# Mutating a nanobody against Mlab_0931

The surface we want to cover has two parts: one face of a helix and, beside it, a strand that carries two aspartates. It belongs to the UPF0212 protein Mlab_0931 from Methanocorpusculum labreanum.

Here is the target: MSDYRVTLEAGWTVKDVESVQDAIGIAVSEAGKRLHPSAKFVDVDVMNMPCPYCGKEINTALVIARTGLVGLLLSMKVFKAENPEHAVHIAKSVIGRALRDVSLSTYSVELIEGDEIAE

And here is our starting nanobody: EVQLVESGGGVVQPGGSLRLSCAASGFNVMFSAMYWYRQAAGIERELIASIDFGGTINYVDSVKGRFTISRDNSENTMYLQMNSLRAEDTGLYYCAKGRSALRQEPPGPEDMDYWGQGTLVTVSS

Co-folded model of the target and the binder:
């Protein structure tokens, strides 16, 4: 058995926003609030992608007709999993219970070799 | 690929000022939780300042009123303005990107995705 860090991607819809920055702010805050009661250990981050025109990193977010769509990355440690697929199943179960109406796809699974070293 | 590069460290007299820079690449500082840590010799790294993605800033008591954290979106850089420096401010200063855009109180070193290599600040007469 091994420990894994599982990262899932989620598409987050925000209504009544006028800017990408506001949509991102609301999405992150809403995700955090929904995760707080039972899954506070889940890390919430904004998904980025390289801009196709300039190559600079931009957020995976857009606003059309005051409706925002924001790409989020949701990450957690899964301890003592049998294999990577088992770790993904656990993470989807934990995060999916907190975020019932949010579609989740696997973004990455990393094996954790040894423990994090405290400085 | 993510990189953080600190600069601006040096030797100053007590009461002096320095501005540290943390140049970031591979992510946008405006949408991340960003942190300044310092490490004196023989001591664990200590959090001194943070700014989360929404612009909420926190300082530890020992630096409040003397240090100011800020960001420059056009340069994708975080700054730490250090005024009224004291001998106890001597140490190696690191910037870090949190794994979560939302700060967990208190954040520990294990909550960081990436660290810079550090810039040395020495306050001595």

All structures and mutation effects here come from computational prediction, not measurement.

In the starting model, the binder's Phe31 in CDR1, Phe53 in CDR2 and Leu102 in CDR3 rest on the helix. CDR3 also follows the strand, where Ser100 and Ala101 hydrogen-bond to the backbone of target Val44, and Lys97 pairs with target Asp45. Each step mutates the best design so far, the incumbent.

## Leucine in place of Gln104

We begin in CDR3 with leucine in place of Gln104, and the predicted effect is positive. The glutamine only grazes target Lys40, and the leucine only grazes target Asp43. Nearby, however, binder Arg99 gains a salt bridge to Asp43, so the benefit may be indirect. We keep the leucine.

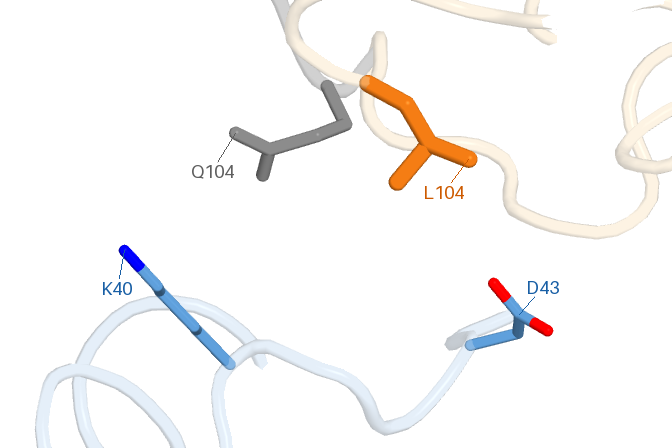
Leucine (orange) in place of Gln104 (gray), with target Lys40 and Asp43 in blue. In every panel, a dashed line is a polar contact in that particular model; only those that persist from model to model count as bonds in the text.

## Aspartate in place of Gly54, glycine in place of Leu104

Aspartate at 54 in CDR2, with glycine at 104, is strongly disfavored by the calculation, which finds no reliable pose. Gly54 has no lasting contact and Leu104 hardly any, so lost contacts do not explain this. The incumbent stays.

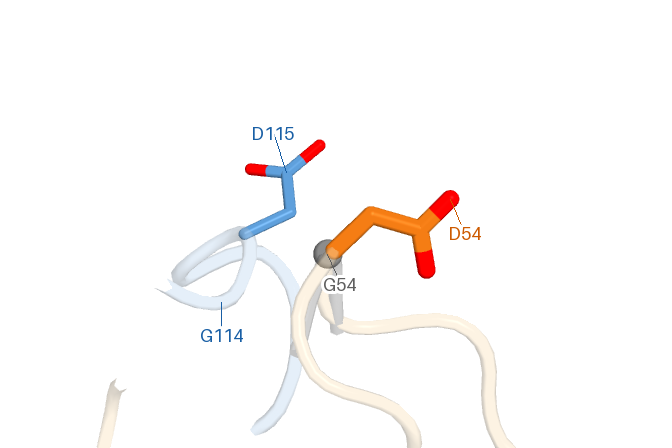
Aspartate in place of Gly54, with target Gly114 and Asp115, the old binder overlaid on the new pose.

## Threonine in place of Phe27, leucine in place of Phe31

Threonine at 27 and leucine at 31 make a far poorer predicted binder, whose placement is uncertain. Of these two CDR1 rings, Phe27 just brushes target Asn48 and Glu57, while Phe31 lies against target Gln21 and Ile24. We might suspect the loss of Phe31, but the pair cannot tell us.

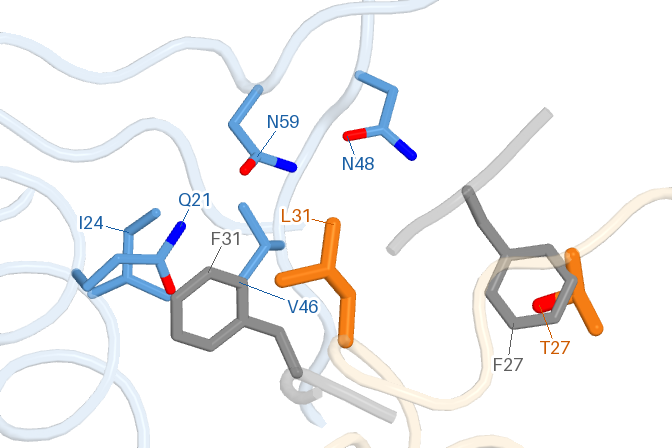
Threonine in place of Phe27 and leucine in place of Phe31, with target Gln21, Ile24, Val46, Asn48 and Asn59.

## Arginine in place of Ser100

Arginine alone at 100 in CDR3 has a large negative predicted effect. The serine fits against target Asp43 and hydrogen-bonds to the Val44 backbone; with arginine, no convincing complex emerges. Despite the acid next door, there is probably too little room for a long, positive side chain.

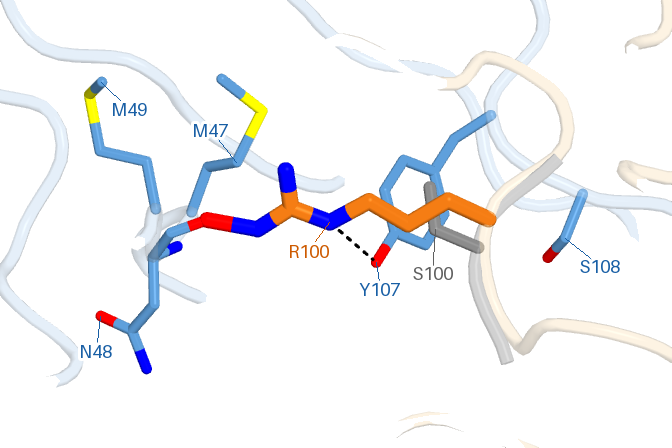
Arginine in place of Ser100, with target Met47, Asn48, Met49, Tyr107 and Ser108, the old binder overlaid on the new pose.

## Phenylalanine in place of Leu102, arginine in place of Leu104

With phenylalanine at 102 and arginine at 104, predicted affinity is much higher. Where Leu102 meets only target Val28, the broader ring also reaches Gly32 and Val44, spanning helix and strand. Glycine has no side chain, so it can let a flat ring come close.

Arg104 turns a glancing contact with target Asp43 into a salt bridge, leans on target Phe41, and hydrogen-bonds to the backbone of Lys40 and Phe41. Both mutations plausibly contribute, and both join the incumbent.

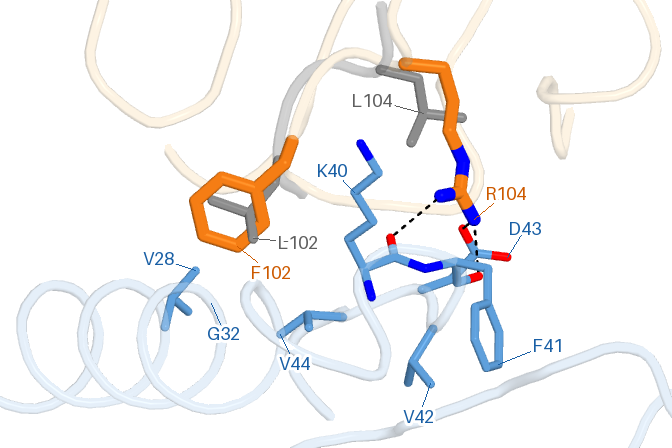
Phenylalanine in place of Leu102 and arginine in place of Leu104, with target Val28, Gly32 and Lys40 through Val44.

## Threonine in place of Asn28, glutamate in place of Met30

Back in CDR1, threonine at 28 with glutamate at 30 is computed to be favorable. Neither old residue holds a steady contact. Now Thr28 hydrogen-bonds to target Asn59 and Glu30 to target Gln21, which suggests that these two amides offer useful polar footholds. We carry both mutations forward.

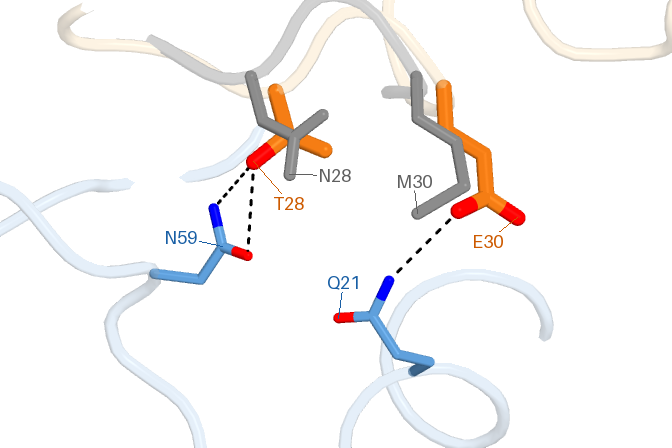
Threonine in place of Asn28 and glutamate in place of Met30, with target Gln21 and Asn59.

## Asparagine in place of Thr28, serine in place of Glu30

Restore asparagine at 28, put serine at 30, and predicted affinity is lower. Both new residues still hydrogen-bond to the same target partners, Asn59 and Gln21, so the contacts leave the drop unexplained. Thr28 and Glu30 remain.

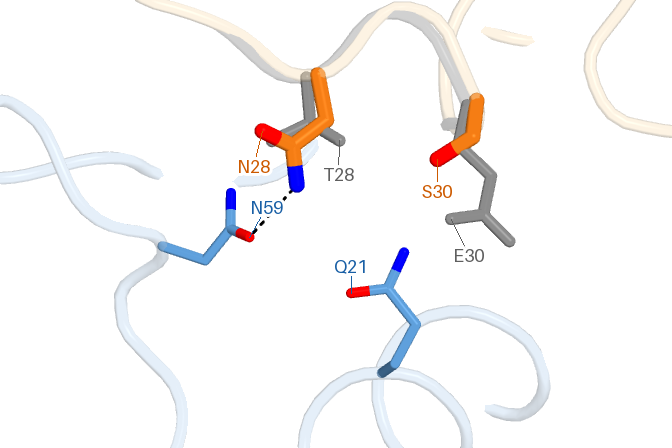
Asparagine in place of Thr28 and serine in place of Glu30, with target Gln21 and Asn59.

## Serine in place of Phe27, glutamine in place of Glu30

Serine at 27 and glutamine at 30 leave predicted affinity essentially unchanged. Serine skims target Asn48 as the ring does, and glutamine keeps the hydrogen bond to target Gln21 while nestling against it. Meanwhile, binder Phe31 loses its Gln21 contact and Arg99 its salt bridge to target Asp43. Apparently neither the ring at 27 nor the charge at 30 is essential. Without a gain, the incumbent stands.

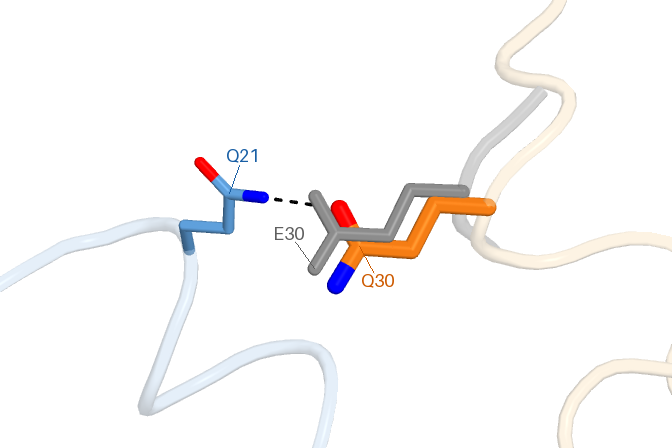
Glutamine in place of Glu30, with target Gln21.

## Asparagine in place of Phe31, arginine in place of Lys97

Asparagine at 31 with arginine at 97 is computed to be highly unfavorable, leaving no trustworthy pose. In the incumbent, Phe31 covers target Gln21, Ile24 and Val46, and Lys97 forms a salt bridge with target Asp45. A small amide may suit that largely hydrophobic patch poorly, although arginine's extra bulk in CDR3 could also matter.

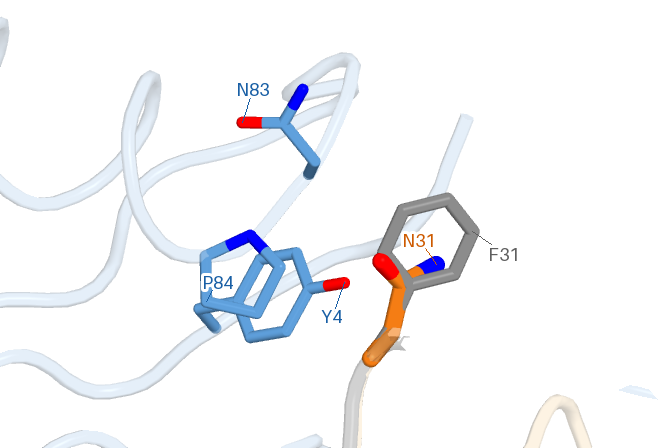
Asparagine in place of Phe31, with target Tyr4, Asn83 and Pro84, the old binder overlaid on the new pose.

## Asparagine in place of Phe27, tyrosine in place of Arg104

For asparagine at 27 and tyrosine at 104, the predicted effect is strongly negative, and the nanobody cannot be placed reliably. Phe27 scarcely reaches target Asn48, whereas the incumbent's Arg104 pairs with target Asp43 and hydrogen-bonds to the backbone, now at Phe41 and Val42. Since serine seems tolerated at 27, losing the arginine is the likelier cause.

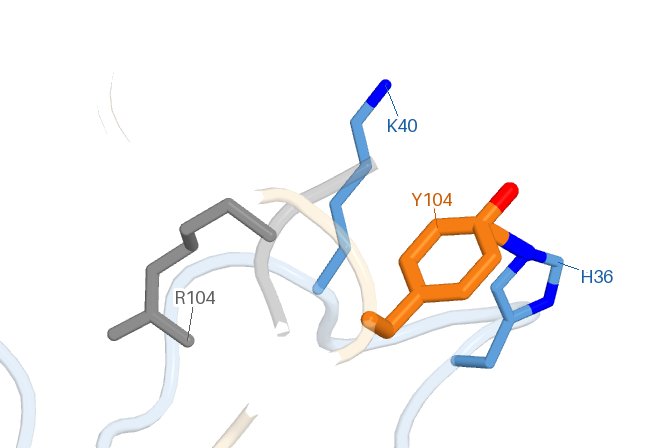
Tyrosine in place of Arg104, with target His36 and Lys40, the old binder overlaid on the new pose.

## Methionine in place of Glu30, phenylalanine in place of Gly54

Methionine at 30 and phenylalanine at 54 give a poorer predicted binder. Methionine touches target Gln21 but gives up the hydrogen bond. Phe54, unlike glycine, reaches target Ser29, while binder Phe53 trades Ser29 for Ile24, and Phe31 picks up target Asn59. The added packing perhaps fails to repay the lost bond or the rearrangement. We keep neither mutation.

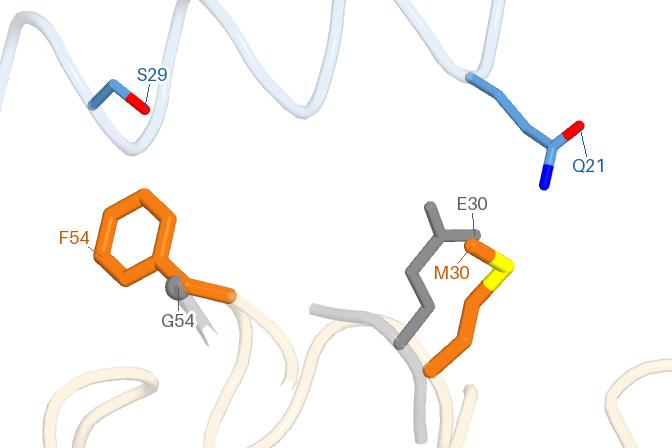
Methionine in place of Glu30 and phenylalanine in place of Gly54, with target Gln21 and Ser29.

## Proline in place of Arg104

Proline alone at 104 is probably disfavored by the calculation. It makes no stable contact, so the arginine's bonds to the target backbone and Asp43 disappear, and binder Arg99 loses its own salt bridge too. That tentatively supports a contribution from Arg104, which stays.

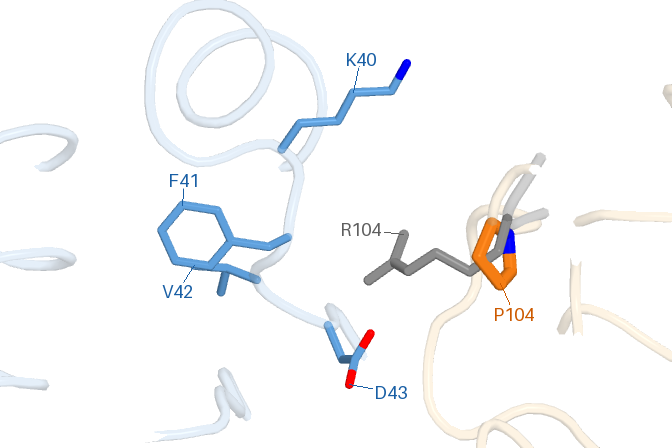
Proline in place of Arg104, with target Lys40, Phe41, Val42 and Asp43.

## Methionine in place of Phe53, tyrosine in place of Arg99

With methionine at 53 and tyrosine at 99, predicted affinity is far lower, and the pose changes. Phe53 lies over target Gly25, Val28 and Ser29; methionine sits farther along the helix, on Val28, Ser29 and Gly32. Tyrosine meets target Phe41 and Val42 instead of Arg5 and Asp43. This removes a positive charge near Arg5, but any relief seems outweighed by losing the salt bridge, the ring at 53, or both.

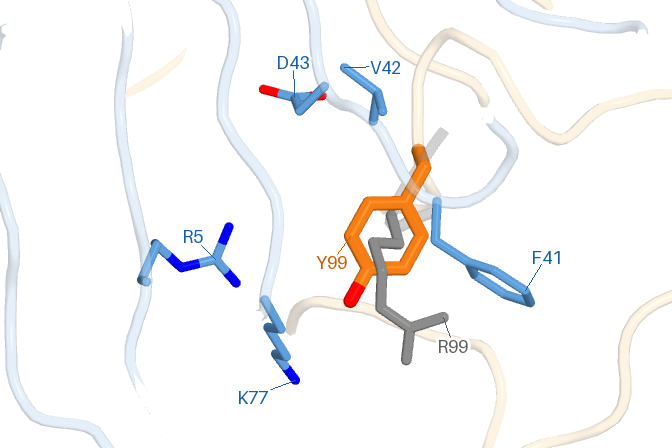
Tyrosine in place of Arg99, with target Arg5, Phe41, Val42, Asp43 and Lys77, the old binder overlaid on the new pose.

## Tyrosine in place of Phe31, glutamine in place of Arg99

Tyrosine at 31 with glutamine at 99 is heavily disfavored by the calculation, and no dependable pose remains. The added hydroxyl may fit badly where Phe31 meets target Gln21, Ile24 and Val46, and neutral glutamine cannot replace arginine's salt bridge to target Asp43. Either could be responsible.

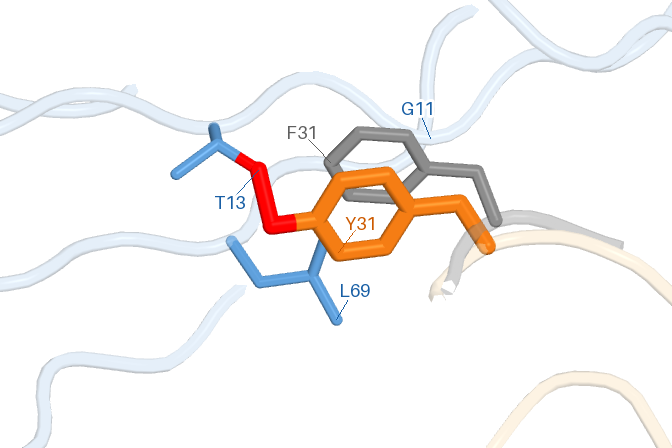
Tyrosine in place of Phe31, with target Gly11, Thr13 and Leu69, the old binder overlaid on the new pose.

## The design and its target

The best design carries threonine in place of Asn28, glutamate in place of Met30, phenylalanine in place of Leu102 and arginine in place of Gln104. It is a far better predicted binder than the start, with a confidently modelled interface.

Its sequence is: EVQLVESGGGVVQPGGSLRLSCAASGFTVEFSAMYWYRQAAGIERELIASIDFGGTINYVDSVKGRFTISRDNSENTMYLQMNSLRAEDTGLYYCAKGRSAFRREPPGPEDMDYWGQGTLVTVSS

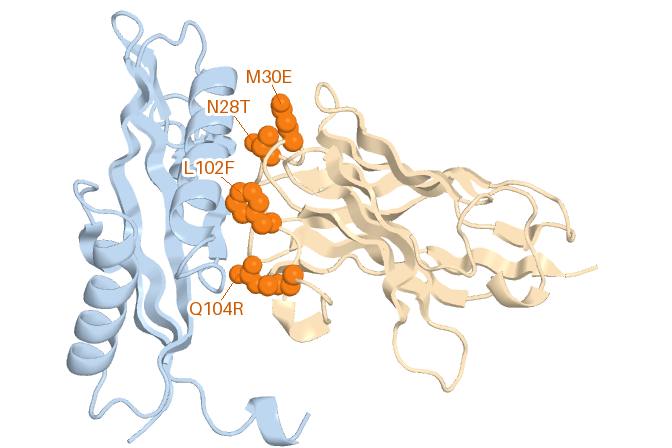
The whole final complex, with the target pale blue, the binder pale orange and side chains that differ from the start as orange spheres.

So what does this target want? Over its helix, the predictions favor phenylalanines at binder positions 31, 53 and 102. Along its acidic strand, they favor positive side chains, with Lys97 facing target Asp45 and both Arg99 and Arg104 facing target Asp43, while small Ser100 and Ala101 bond to the target backbone. In CDR1, they favor polar partners for the target's amides: threonine at 28, and glutamate or perhaps glutamine at 30.

Most of this evidence comes from paired mutations, so individual roles remain inferences. With that caution, the predictions argue against crowding position 100, replacing Gly54 with aspartate or phenylalanine, or giving up the three rings on the helix or the arginines at target Asp43.